# Substitutions in a minibinder against a DUF305 domain-containing protein

Target, a DUF305 domain-containing protein from Aquabacterium sp.: MEHSQGAMHMGADMKPGHDHGSTVMGQAMHKGMQSMQEMKMSGDVDKDFAMMMKMHHQQALEMAKIEIDHGKSEQLKAMAKKMIKDQTKEIGQLDKWLKSNP

Starting minibinder, 92 residues: SYMDFDEQMRDLINFMRKNLSEEEIKKLEGDSPEEQAAVLEKLLRIIAEEVEKETDPELKERKKMVRYMIMMFGSSRDQLKLLMAAFKEMSQ

This is the structural model for those sequences.
Amino acid sequence: MEHSQGAMHMGADMKPGHDHGSTVMGQAMHKGMQSMQEMKMSGDVDKDFAMMMKMHHQQALEMAKIEIDHGKSEQLKAMAKKMIKDQTKEIGQLDKWLKSNP
Amino acid sequence: SYMDFDEQMRDLINFMRKNLSEEEIKKLEGDSPEEQAAVLEKLLRIIAEEVEKETDPELKERKKMVRYMIMMFGSSRDQLKLLMAAFKEMSQ
Repeated sequence: MEHSQGAMHMGADMKPGHDHGSTVMGQAMHKGMQSMQEMKMSGDVDKDFAMMMKMHHQQALEMAKIEIDHGKSEQLKAMAKKMIKDQTKEIGQLDKWLKSNP
Repeated sequence: SYMDFDEQMRDLINFMRKNLSEEEIKKLEGDSPEEQAAVLEKLLRIIAEEVEKETDPELKERKKMVRYMIMMFGSSRDQLKLLMAAFKEMSQ
């Protein structure tokens, strides 16, 4: 559902005329925050760093895909596409390290 | 209470404006990882204290979201650039 506080008399759930992309993105952010709060630390600084960085990057990829699918700014979409490339590479590096250091 | 991304970003932008000087904003926009880390560390310290002191459950959750967003956008160069682009667009 699109979100628009200034353009509507909102009932339950978001209505037509609001930014559905903003609603979907906000939900992704809440989900990411909950996942972060539930993450259990191993106590190993290197492992915890790698797992935290991987989680942040995976959440950023989800945000970037939502921007590409729902966004209206060609500048932000271009930044999101670059972000997907760069952070997918970093996730792979973090995964490789984690597999080598169980 | 339900918040969409625009409301989440507005909370974050307002928090940054309240707590950062123009010089500190320029450091975040710049190219020095050390200067960027110092400013982000300052923001994280302030928001962590605000979360701990907040007694209203709804405001506390909003502040936790601000803290999470600073951590997420500050975790990589690409994400920080995205934040600062949004900050510039939403600031007057």

The site was largely helical and rich in methionine. Binder Phe5, on helix 1, lay against target Ser22, Met25 and Met29. Binder helix 4 covered target Met29, Met33, Met36 and Met63, while helix 5 met target Met79, Lys82 and Met83.

All structures and effects here were predicted by a model, not measured, and real binding may differ. Each step started from the incumbent, the best design so far.

## The flanks of the site

Methionine in place of Glu61, on binder helix 4, made no appreciable difference to predicted binding and was not kept. Both side chains only grazed target Met33, so the hydrophobic replacement apparently found little to cover.

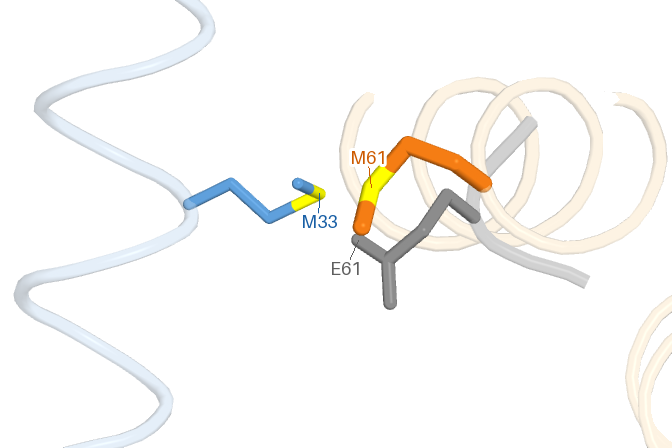
Methionine (orange) in place of Glu61 (gray), with target Met33 in blue. These views use one predicted model apiece and draw its polar contacts as dashes; the text counts only contacts that most of the models share.

Glutamate in place of Asp4, in the binder's opening loop, left predicted binding level and was dropped. The longer side chain left target Ser22 for His18 and Thr23, hydrogen bonding to the latter, in what seemed an even trade.

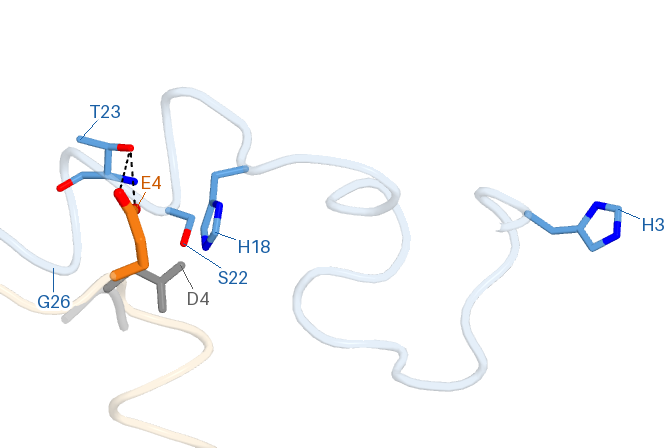
Glutamate in place of Asp4, with target His18, Ser22 and Thr23.

Tyrosine in place of Leu82, on binder helix 5, was predicted to strengthen binding greatly and entered the incumbent. Leucine had rested on target Met83. Tyrosine kept that contact, reached target Met63, Glu67 and Leu76, and hydrogen bonded to Glu67. Its ring probably filled hydrophobic space while presenting a hydroxyl to the carboxylate.

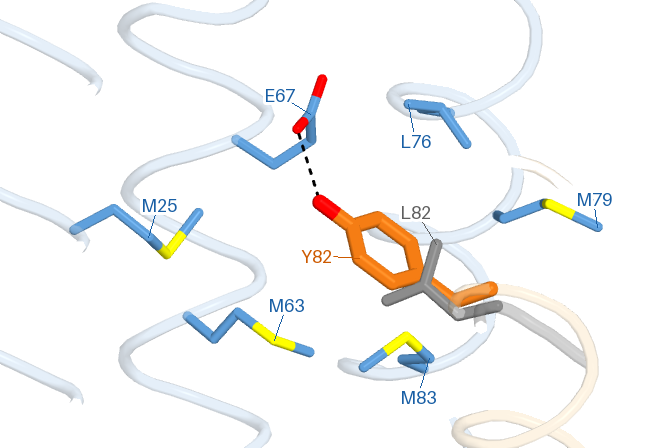
Tyrosine in place of Leu82, with target Met63, Glu67, Leu76 and Met83.

## The face of helix 4

Aspartate in place of Glu61 and glutamine in place of Met65 were together predicted to weaken binding sharply, and both were discarded. Binder Met65 had covered target Met29, His30 and Met33; glutamine exchanged the Met29 packing for a hydrogen bond to its backbone. Binder Asp61 hydrogen bonded to target His30. Polar bonds may have repaid the lost hydrophobic packing poorly, though neither substitution was tested alone.

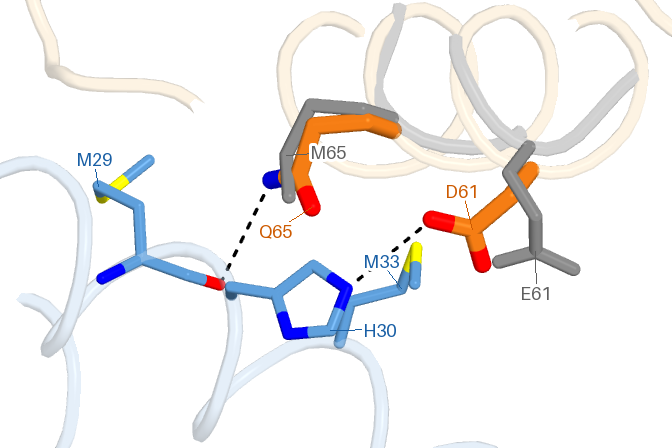
Aspartate in place of Glu61 and glutamine in place of Met65, with target Met29, His30 and Met33.

Glutamine in place of Met71, with leucine in place of Met72, was predicted to strengthen binding, and the pair was carried forward. Binder position 71 gave up target Met36 and only brushed His56. Position 72, which had touched target Met29 in the incumbent, now also met His56 and Gln59. Branched leucine may have fitted more snugly, but the credit could not be divided.

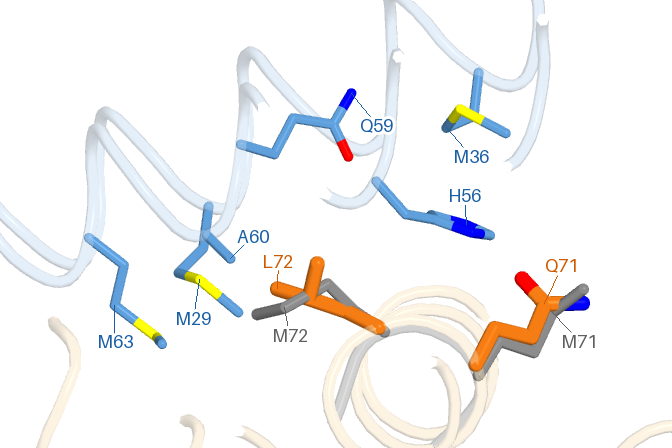
Glutamine in place of Met71 and leucine in place of Met72, with target Met29, Met36, His56 and Gln59.

## Helix 1 and the opening loop

Predicted binding held steady with valine in place of Ile13, and the incumbent stood. Neither side chain at this binder helix 1 position made lasting contact with the target.

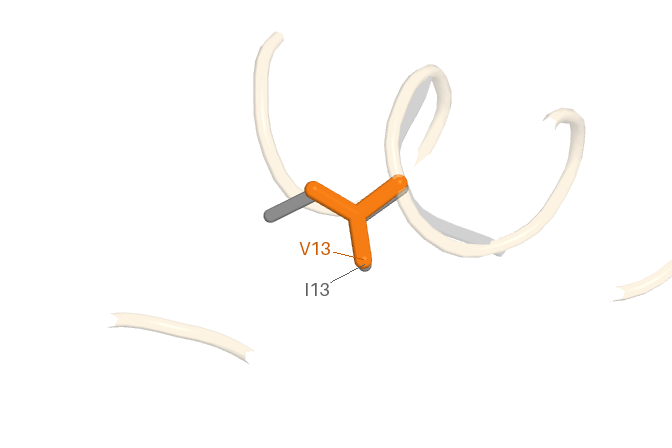
Valine in place of Ile13, with no target residue close enough to draw.

Valine in place of Tyr2, in the binder's loop, was predicted to be neutral and was set aside. Tyrosine had touched target Gln27; valine touched both Gln27 and His30, without evident benefit.

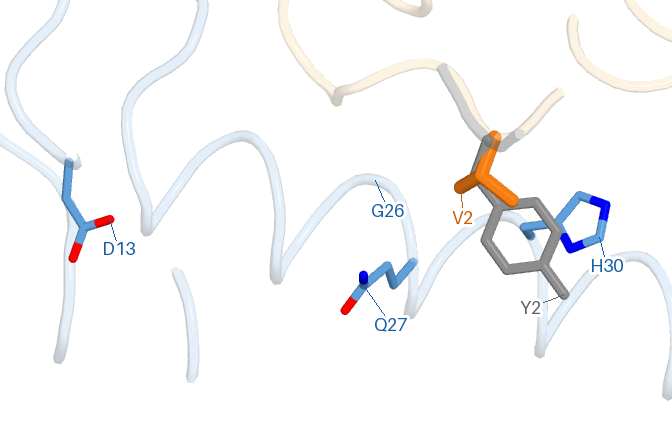
Valine in place of Tyr2, with target Gln27 and His30.

With tryptophan in place of Phe5, expected binding was about the same, so the binder kept phenylalanine. The larger ring preserved the packing on target Ser22, Met25 and Met29 and added Met63, and the backbone hydrogen bonds to Ser22 survived. However, binder Tyr68 lost its packing on target Met36 and Gln59, and binder Met69 left target Met29, possibly cancelling the gain.

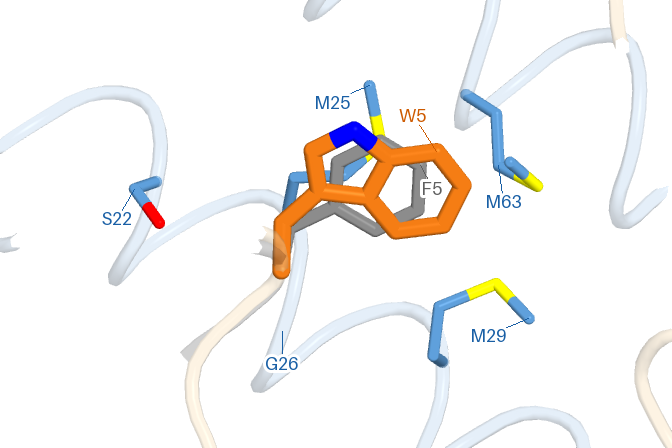
Tryptophan in place of Phe5, with target Ser22, Met25, Met29 and Met63.

## The methionine patch and its edges

Tryptophan in place of Phe73 on binder helix 4, combined with aspartate in place of Glu89 on helix 5, was predicted to weaken binding severely and was rejected. Phe73 had lain against target Met63, while Glu89 had touched target Leu76 and hydrogen bonded to target Ser73. Neither replacement held a steady contact. Tryptophan may have been too bulky, aspartate too short, or both.

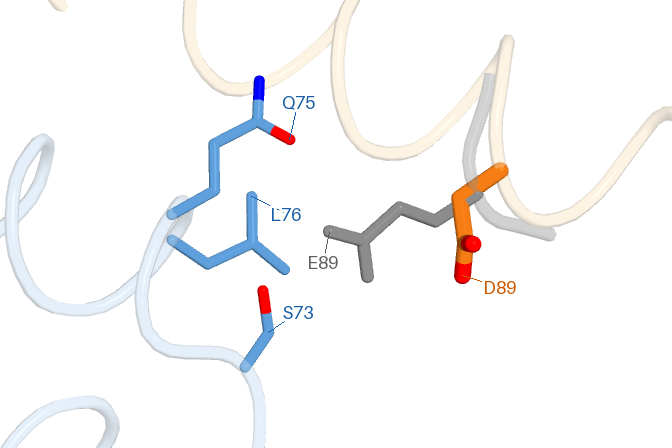
Aspartate in place of Glu89, with target Ser73, Gln75 and Leu76.

Asparagine in place of Asp4 scarcely moved predicted binding and was not adopted. This binder loop residue stayed against target Ser22 and swapped a hydrogen bond to target His18 for one to the Gly17 backbone, suggesting that its charge was dispensable.

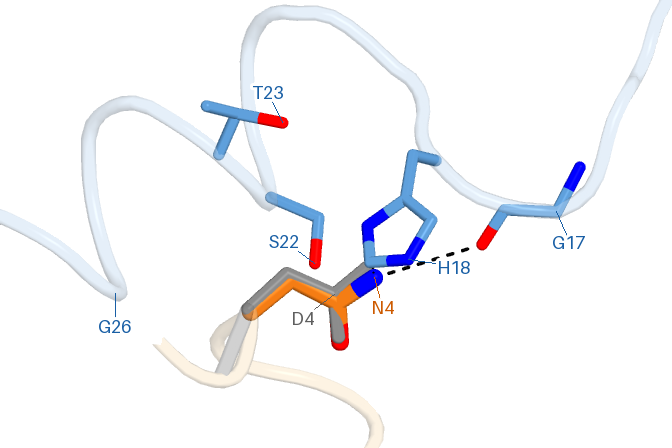
Asparagine in place of Asp4, with target Gly17, His18 and Ser22.

Methionine in place of Phe5, on binder helix 1, was predicted to weaken binding, so the incumbent stayed. Contacts with target Ser22 and Met25 persisted, but Met29 was lost. Phenylalanine and tryptophan had both reached it, which suggested that a broad ring spanned these methionines better than a flexible chain.

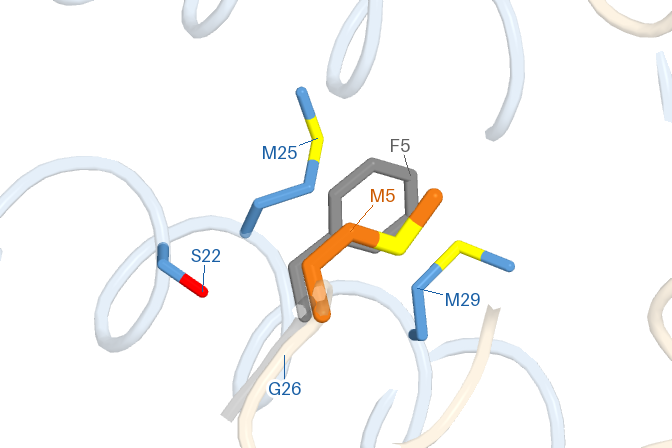
Methionine in place of Phe5, with target Ser22, Met25 and Met29.

## The face of helix 5

A large weakening of binding was predicted for histidine in place of Tyr82, and the binder retained tyrosine. Histidine touched target Met79 and Met83 but lost Met63, Leu76 and the hydrogen bond to Glu67. The smaller, more polar ring probably could not bridge that surface.

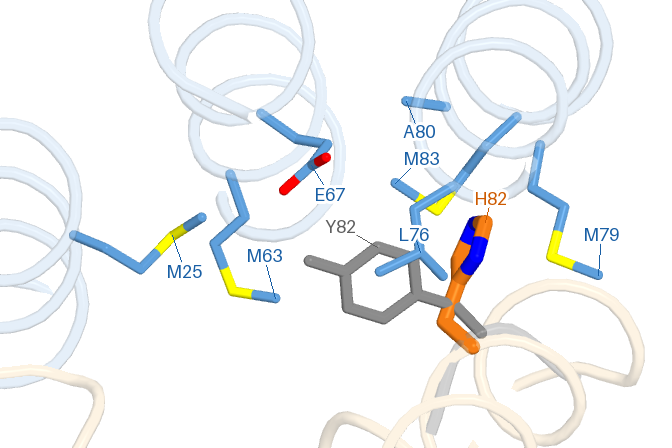
Histidine in place of Tyr82, with target Met63, Glu67, Met79 and Met83.

Proline in place of Tyr82 was also predicted to weaken binding greatly and was discarded. It lost all of tyrosine's partners and touched only target Met79, while binder Glu89 parted from target Ser73 and Leu76. Besides lacking reach, proline has no backbone amide hydrogen and may have disturbed the helix.

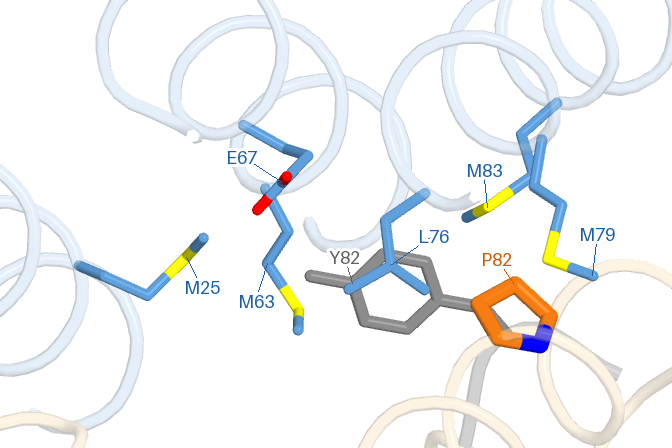
Proline in place of Tyr82, with target Glu67, Leu76 and Met79.

Asparagine in place of Asp78 left predicted binding essentially unchanged and was passed over. The binder's aspartate had formed a salt bridge with target Lys82 but sat near the like charge of target Asp86. Asparagine instead hydrogen bonded to target Asp86 and Gln87, plausibly removing an attraction and a repulsion together.

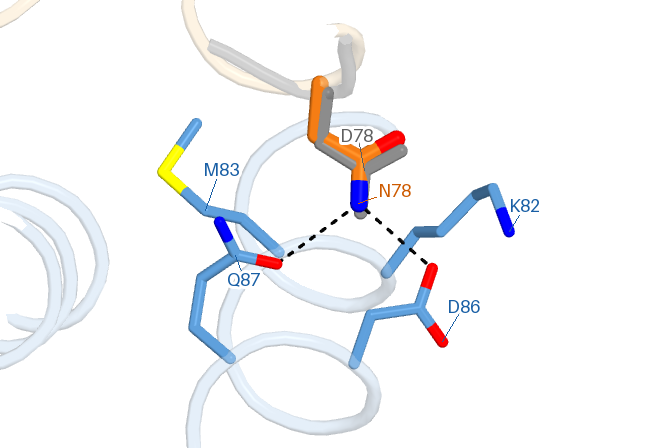
Asparagine in place of Asp78, with target Lys82, Asp86 and Gln87.

## The helical contacts and their surroundings

Glycine in place of Ser1 and leucine in place of Glu61 together had no clear effect on predicted binding, and neither was kept. The binder's first residue had no steady target contact in either form. On helix 4, leucine merely skimmed target Met33, as glutamate and methionine had.

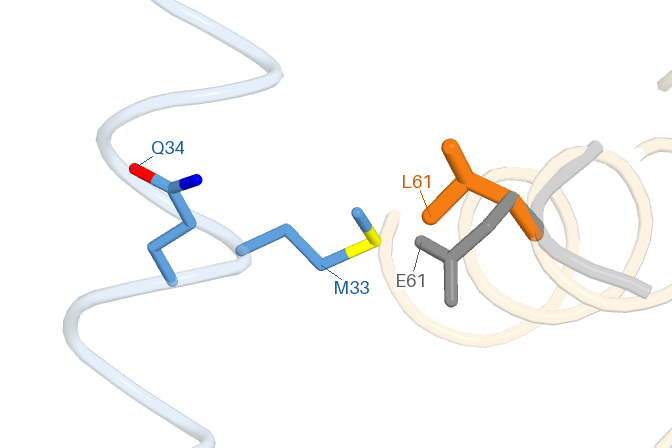
Leucine in place of Glu61, with target Met33 and Gln34.

Binding was predicted to weaken with tyrosine in place of Phe73, so binder helix 4 was left alone. The ring still met target Met63, and binder Leu72 gained that contact, but binder Tyr82 lost it and binder Tyr68 lost its packing on target Gln59. The added hydroxyl may have unsettled a closely fitted hydrophobic patch.

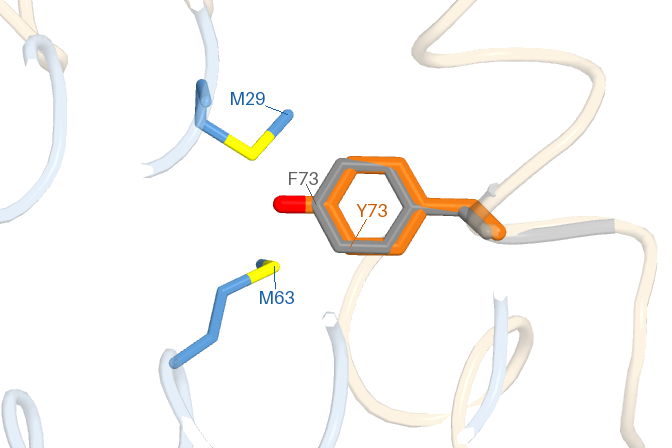
Tyrosine in place of Phe73, with target Met29 and Met63.

Leucine in place of Ala86, on binder helix 5, was predicted to strengthen binding and joined the incumbent. Alanine had rested on target Leu76, whereas leucine only grazed it, and binder Glu89 lost target Ser73 and Leu76. The contacts did not explain the improvement.

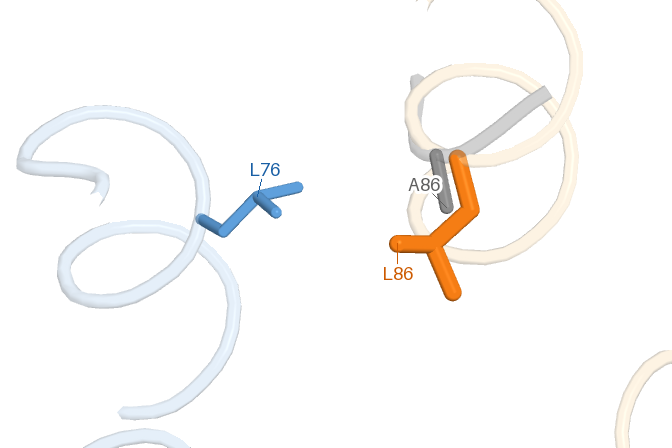
Leucine in place of Ala86, with target Leu76.

Glycine in place of Ala48, on binder helix 3, gave much the same predicted binding and was not retained. Neither residue engaged the target steadily.

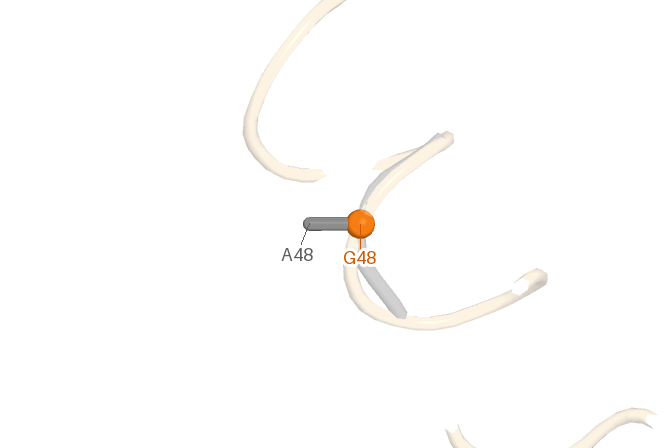
Glycine in place of Ala48, with no target residue close enough to draw.

Valine in place of Tyr2, repeated on the updated incumbent, again left predicted binding level and was dropped. Either binder side chain lay against target His30, so the ring appeared unnecessary there.

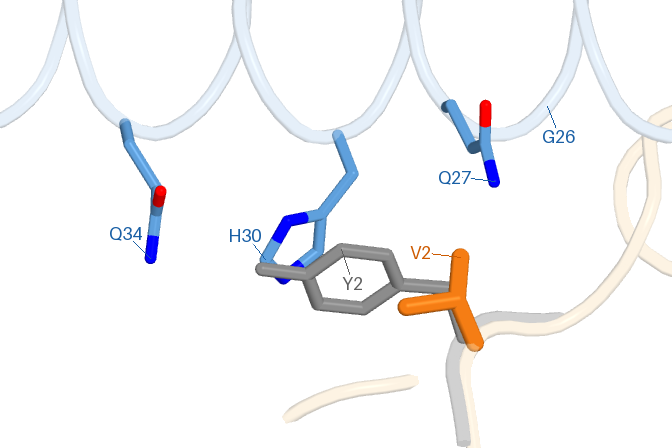
Valine in place of Tyr2, with target Gln27, His30 and Gln34.

## The whole interface

The best design carried Gln71, Leu72, Tyr82 and Leu86, which together were predicted to strengthen binding greatly over the start. Its interface was modelled with confidence.

Final sequence: SYMDFDEQMRDLINFMRKNLSEEEIKKLEGDSPEEQAAVLEKLLRIIAEEVEKETDPELKERKKMVRYMIQLFGSSRDQLKYLMALFKEMSQ

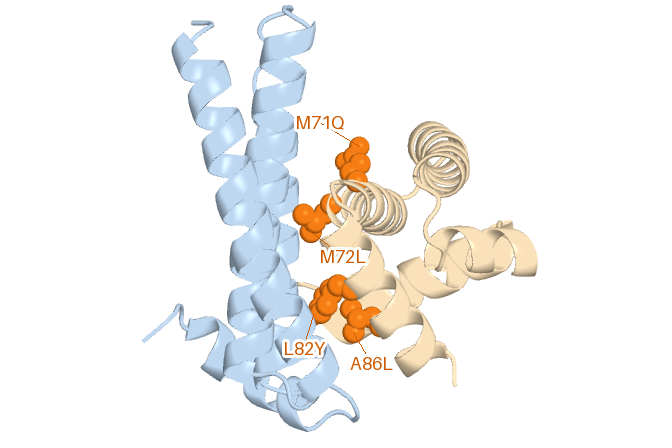
The final complex, with the target pale blue, the binder pale orange and the substituted side chains as orange spheres.

The predictions favored hydrophobic cover for the target's methionines, supported by well-placed hydrogen bonds. The clearest preference was tyrosine at binder position 82, spanning target Met63, Leu76 and Met83 while bonding to Glu67. They also favored an aromatic ring at binder position 5, over target Met25 and Met29, and phenylalanine at 73, against target Met63. Binder Met65 and Tyr68 covered target Met29 and Met33, although Met65 was changed only in a pair and Tyr68 never. The binder's Gln71 and Leu72 were favored jointly, and Leu86 for no evident reason.

Binder positions 1, 2, 4, 13, 48 and 78 were indifferent to what was tried, as was 61 to hydrophobic residues. The predictions argued against histidine or proline at 82, methionine at 5 and tyrosine at 73, and against pairing Asp61 with Gln65 or Trp73 with Asp89. New hydrogen bonds did not by themselves improve predicted binding, and were best not bought at the cost of methionine packing.